Engineer: The target is a DUF6916 domain-containing protein from a Xanthomonadales bacterium: MNLTKSFFDNLDNKQFQLQIGEEEYLDLNLVEIKSIKSETIPNGQIEPFSLLFQSTDKRVFEQNTFLIKSDSTDDIHLFLVPIGANERGTQYEAIFT

The starting design is a 63-residue minibinder: QNQFGNLSPEQMKEILANLMEERLAEVPGAQYLEKYRFLSEQYGRNFEAFERMQEALEAARRQ

Backbone model:
């Protein structure tokens, strides 16, 4: 399973769970998928992109590699960075380069 | 599952700067400075994580 932008774009189910403890999970929804502009990366081989995840928890979990689970995918380990919050909870970003 | 590709530090800095600029473009002026400081800290730490991963890769190649 290759974690490309197209892989995420084509997911029917964009709901995930973030593991924060041995038996503790948070809902994470994939709400944005976009390419990242770059002038220094040559065209053709690498297309940097980002994922934005919306949680339903207002606690801010420090950036780290987390286990992300979904019924639609195998388990994924992603480095997530908290980048903000809204009324629903903290938002996290994953950068692929 | 490799999330980070084989980028130079300069390329990674450009990626993070462009992301930060895009995120800040969404922020109202009254909240701009607070958001700037938060994102600057988060992306600065993300760059440090990237550097540690690159150092580990280079060390493995020396074996």
């Amino acid at each position: 399973m290759n974690l490309t932008k197209s892989f995420f774009d084509n997911l029917d189910n964009k709901q995930f769970q973030l593991q924060i403890g041995e038996e503790e999970y948070l809902d994470l929804n994939l709400v944005e998928i976009k390419s990242i502009k770059s002038e220094t990366i040559p065209n053709g081989q690498i297309e940097p992109f980002s994922l934005l995840f919306q949680s339903t928890d207002k606690r801010v979990f420090e950036q780290n590699t987390f286990l992300i689970k979904s019924d639609s995918t195998d388990d994924i380990h992603l480095f997530l960075v908290p980048i903000g919050a809204n009324e629903r909870g903290t938002q996290y970003e994953a950068i692929f380069t | 599952q490799n999330q980070f590709g084989n980028l130079s530090p300069e390329q990674m800095k450009e990626i993070l700067a462009n992301l930060m600029e895009e995120r800040l473009a969404e922020v109202p002026g009254a909240q701009y400075l607070e958001k700037y400081r938060f994102l600057s800290e988060q992306y600065g730490r993300n760059f440090e994580a990237f550097e540690r991963m690159q150092e580990a890769l280079e060390a493995a190649r020396r074996q």

How does it sit?

Analyst: An N-terminal loop and two helices lie across the target's strands and neighboring loops. The binder's loop meets target F79 and I95 to T97. Helix 1 follows target I36 to I41 and forms salt bridges nearby, while helix 2 covers target Q63 and F79 to I83. Every structure and binding outcome here is a prediction from a modelled interface, not a measurement.

Engineer: What does E14D+E22A do in helix 1?

Analyst: It comes out behind in the prediction. Binder E14 hydrogen-bonds to the target's S38 to T40 loop, whereas the shorter aspartate only grazes T40. A22 gives up the salt bridge to target K34. Either loss could be responsible.

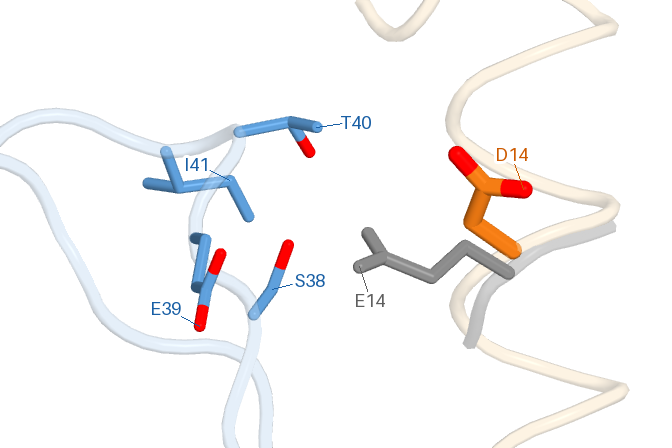
E14D beside target S38, E39 and T40, with the old side chain gray, the new one orange and target residues blue. Dashes in these pictures mark polar contacts in a single prediction; a bond that most other predictions lack is treated as absent in the text.

Engineer: How about Q3I+Q42W?

Analyst: Predicted binding is far weaker, with no reliable pose. Binder Q3 hydrogen-bonds to the backbone of target F79 and I95, and binder Q42 to target Q63. Isoleucine cannot make side-chain hydrogen bonds and tryptophan is much bulkier, so both are plausible causes.

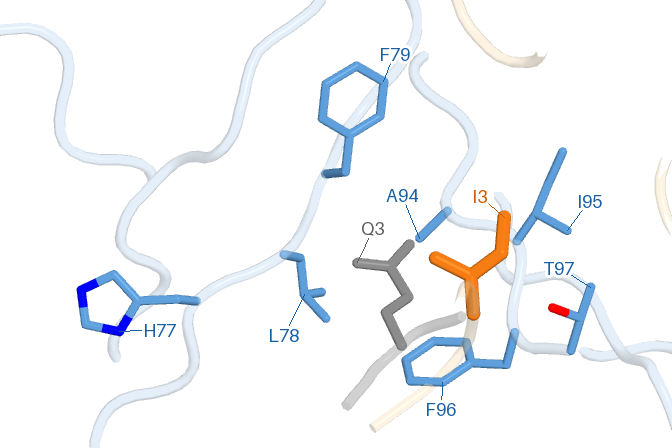
Q3I laid onto the earlier pose, near target F79, I95, F96 and T97.

Engineer: And E14N+R23I+F38Y?

Analyst: The modelled interface deteriorates severely, leaving the binder's placement uncertain. Isoleucine cannot replace binder R23's salt bridges to target E32 and E93. N14 shortens the reach toward the target loop, and Y38 adds a hydroxyl to the ring against target P82 and I83. Their effects cannot be separated.

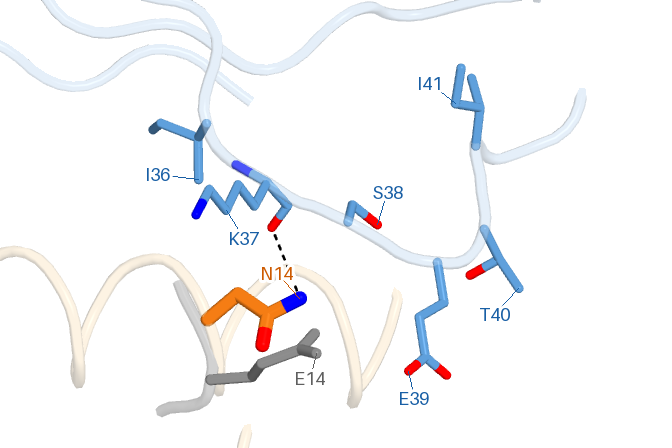
E14N near target S38, E39 and T40.

Engineer: What happens with L19Y+F38L?

Analyst: Computed binding goes down sharply, and no dependable arrangement emerges. Binder L19 sits against target I36, E93 and I95, where tyrosine may be too large. Leucine at 38 also offers target P82 and I83 less surface than phenylalanine.

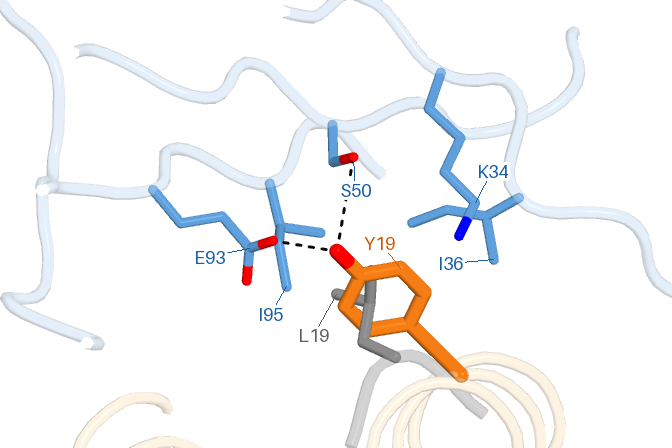
L19Y among target I36, E93 and I95.

Engineer: What about Q1Y+L19N?

Analyst: That is predicted to impair binding. Binder Y1 finds a new contact with target L3. N19 keeps target I36 and hydrogen-bonds to E93, but loses I95. Placing an amide beside isoleucines may cost more than the new bond repays.

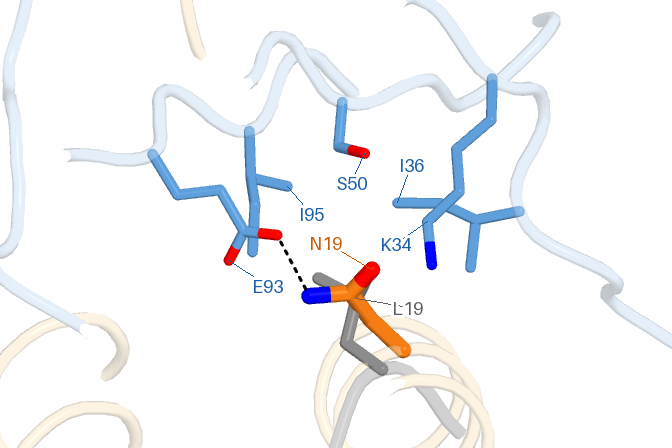
L19N with target I36, E93 and I95.

Engineer: How does Q1R+E22V fare?

Analyst: It falls far behind in the prediction, without a trustworthy pose. Binder Q1 has no lasting target contact to lose. Valine removes binder E22's salt bridge to target K34 and is a poor helix former, though the contacts alone do not explain so large a drop.

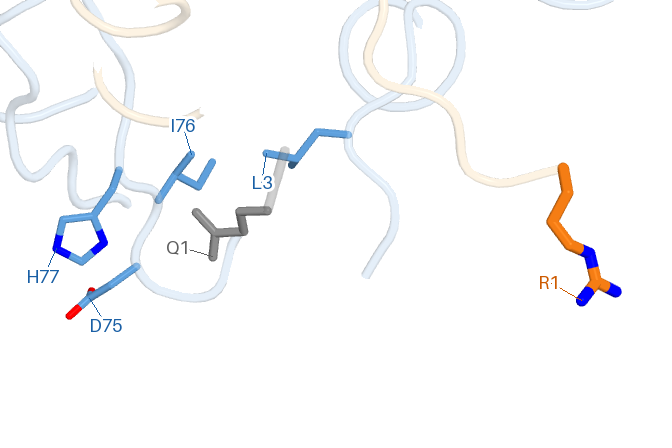
Q1R laid onto the earlier pose, near target L3, D75, I76 and H77.

Engineer: What comes of I15V+N46L+F50M?

Analyst: Predicted binding is much stronger, and this becomes the current lead. Binder N46 lies against target V81; leucine also reaches F79 and I95 while keeping the backbone hydrogen bond to target Q63. V15 retains target I36 and P48 but lets go of I41. M50 brushes target I95 and T97, where phenylalanine made no regular contact. Better filling of the hydrophobic patch is a likely reason, but no change is tested alone.

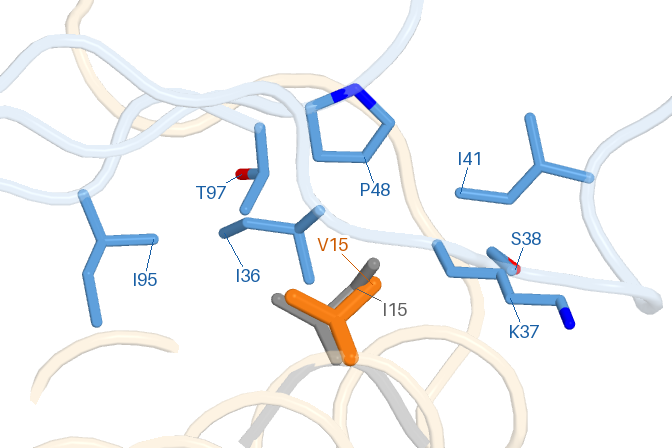
I15V beside target I36, I41 and P48.

Engineer: On that lead, what does G5N+Q42N+A49L give?

Analyst: Computed binding goes down. Binder G5 forms backbone hydrogen bonds with target T97, which N5 hardly reaches, perhaps because the loop needs glycine's flexibility. N42 and L49 keep their predecessors' partners, though binder L46 slips away from target V81.

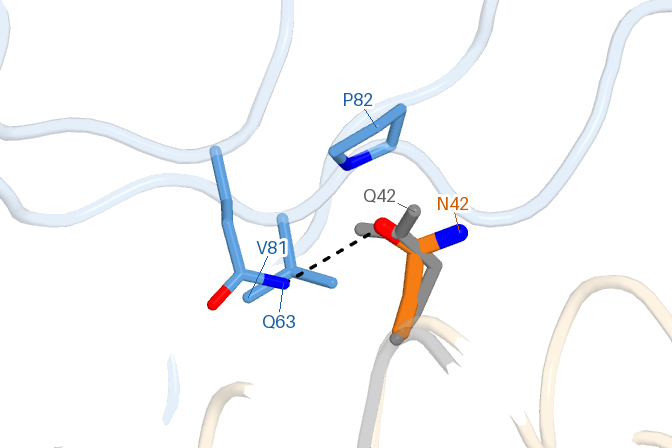
Q42N with target Q63, V81 and P82.

Engineer: And F4M+L39W+L46V?

Analyst: The modelled interface deteriorates greatly. Binder M4 loses phenylalanine's contact with target F79. W39 trades packing against target I83 for a hydrogen bond to its backbone. V46 no longer reaches target I95, and both it and binder Q42 lose their hydrogen bonds to target Q63. Thinner hydrophobic coverage and the loss of those bonds probably both contribute.

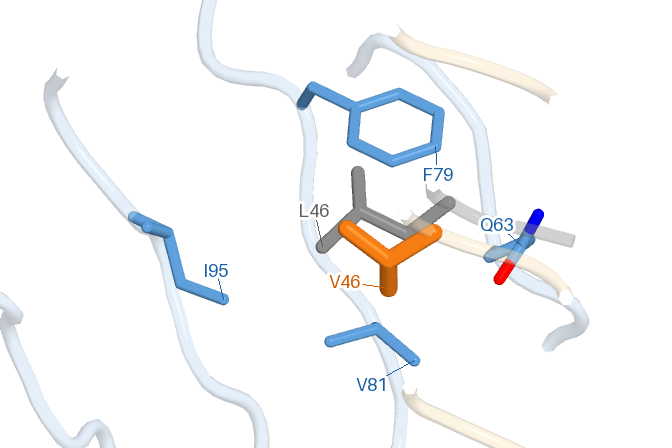
L46V near target Q63, F79, V81 and I95.

Engineer: What about the neighboring pair E22S+R23L?

Analyst: It is predicted to impair binding heavily, and the pose becomes unreliable. These neutral side chains cannot form the lead's salt bridges to target K34, E32 and E93, which suggests that matching this charged patch helps position helix 1.

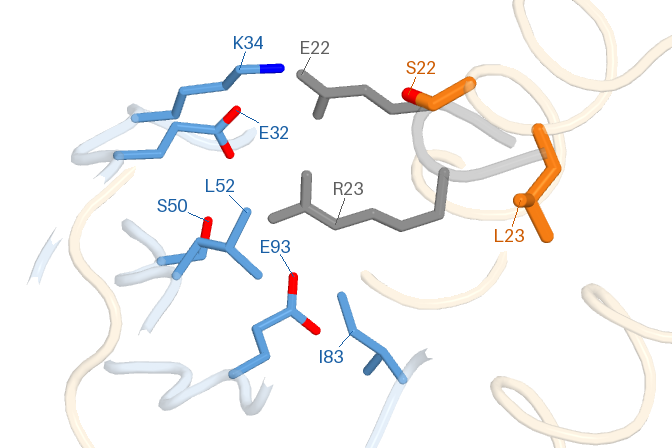
R23L and E22S laid onto the earlier pose, near target E32, K34 and E93.

Engineer: How does Q3E+L19Y+L39I turn out?

Analyst: Predicted binding is far weaker, with no credible placement. Unlike binder Q3, glutamate cannot donate side-chain hydrogen bonds to the target backbone. Tyrosine again may crowd position 19, and I39 reshapes the side chain facing target I83.

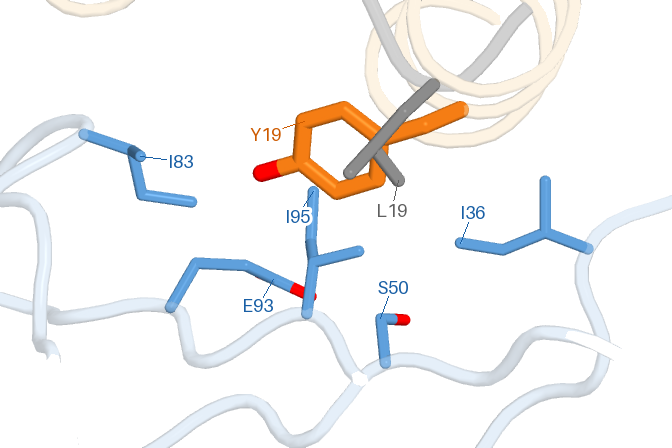
L19Y near target I36, E93 and I95.

Engineer: What does E14D+E22D+M50L do?

Analyst: Computed binding is about level, so the current lead stays. Binder D14 leaves the target loop, D22 only skims target K34, and L50 loses methionine's faint contacts. Binder M12 gains target T97, but the contacts do not really explain the tolerance. Evidently the full salt bridge at 22 can be spared here.

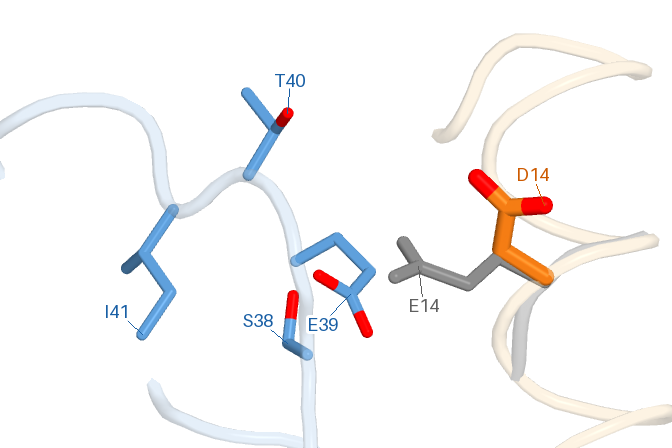
E14D near target S38, E39 and T40.

Engineer: And L19A+R45K?

Analyst: It comes out ahead in the prediction and becomes the current lead. Binder A19 has only light contact with target I36 and I95, where leucine rested against both and E93. K45 stays against target Q63 but loses arginine's salt bridge to target E62. Lost contacts do not explain a gain. A small residue at 19 may let helix 1 settle better, consistent with the tyrosine and asparagine results, but K45 could be responsible.

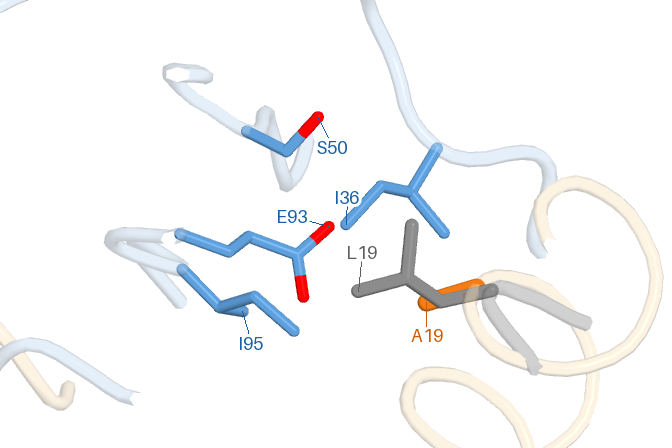
L19A beside target I36, E93 and I95.

Engineer: From there, what about Q3V+Q11Y?

Analyst: The modelled interface deteriorates. Binder V3 keeps only a backbone bond to target T97. Binder N2 takes over the bonds to target F79 and I95, and binder G5 loses its bonds to T97, suggesting a shifted loop. Y11 swaps glutamine's hydrogen bond to target T40 for one to S38.

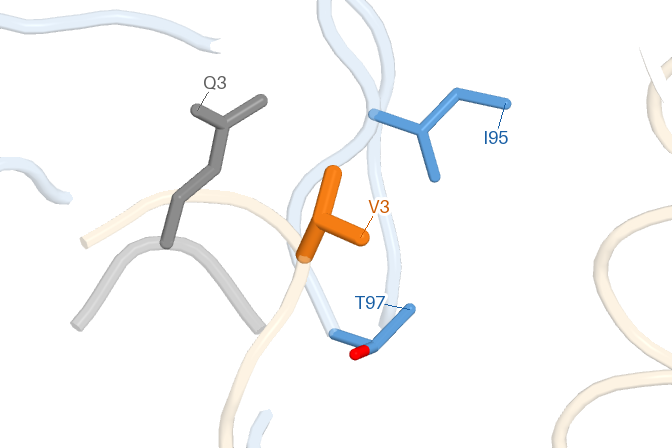
Q3V near target I95 and T97, with the old binder laid onto the new pose.

Engineer: What follows from E14D+M53A?

Analyst: Predicted binding is essentially unchanged, and the lead is kept. This time binder D14 retains hydrogen bonds to target S38 and T40. A53 gives up methionine's contact with target F79, apparently at little cost.

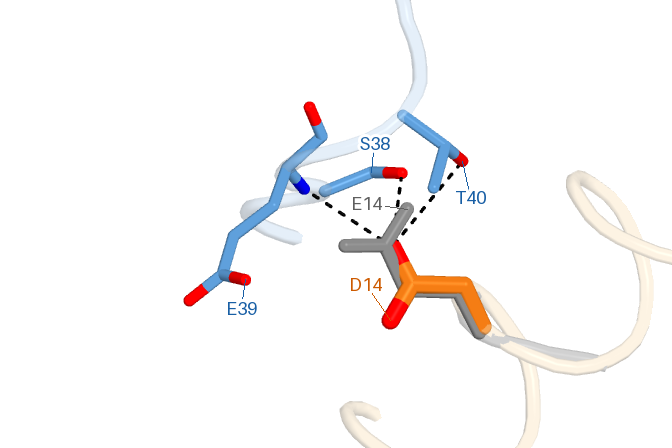
E14D with target S38, E39 and T40.

Engineer: And E14D+E26D+E51L?

Analyst: It ties with the current lead in the prediction and is not carried forward. Binder D14 again bonds to target S38 and T40. Positions 26 and 51 make no persistent target contact before or after, which probably explains their tolerance.

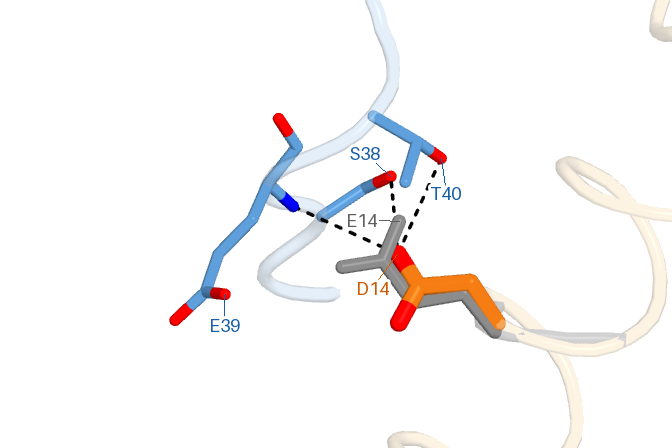
E14D next to target S38, E39 and T40.

Engineer: How about Q11E+R23A+K35E?

Analyst: Computed binding goes down steeply, with no well-defined pose. Alanine removes binder R23's salt bridges, while E11 and E35 cannot donate the side-chain hydrogen bonds that Q11 and K35 offer the backbone of target T40 and I83. The added negative charge may also be unwelcome near target E39 and E93.

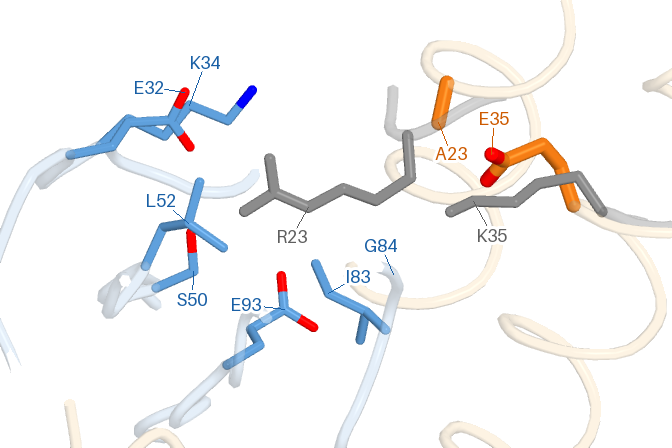
R23A and K35E laid onto the earlier pose, near target E32, I83 and E93.

Engineer: Which design is best overall?

Analyst: The one carrying I15V+L19A+R45K+N46L+F50M. Its modelled interface is confident, and its predicted binding is much stronger than the start's. Its sequence is: QNQFGNLSPEQMKEVLANAMEERLAEVPGAQYLEKYRFLSEQYGKLFEAMERMQEALEAARRQ

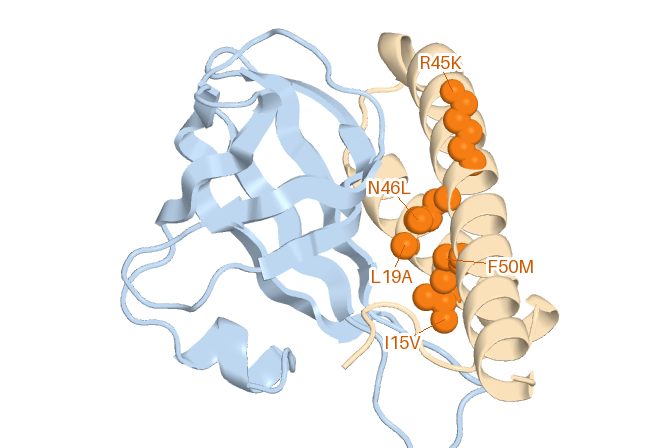
The final complex, with the target pale blue, the binder pale orange and side chains that differ from the start as orange spheres.

Engineer: So what does this target want from a binder?

Analyst: The predictions favor hydrophobic coverage of target F79 to I83, supplied by binder F4, F38, L39 and L46, with modest side chains such as V15 and A19 facing target I36. Around that, they favor binder Q3 and G5 bonding along the target's backbone, hydrogen-bond donors at 11, 35 and 42, and R23 paired with target E32 and E93. Position 14 accepts either acid, as does 22 in the one step that tries it, and 26, 51 and 53 look permissive.

They disfavor replacing binder Q3 or R23, putting tyrosine or asparagine at 19, and removing the acid at 22. Every step combines changes, so these preferences remain inferences from the predictions.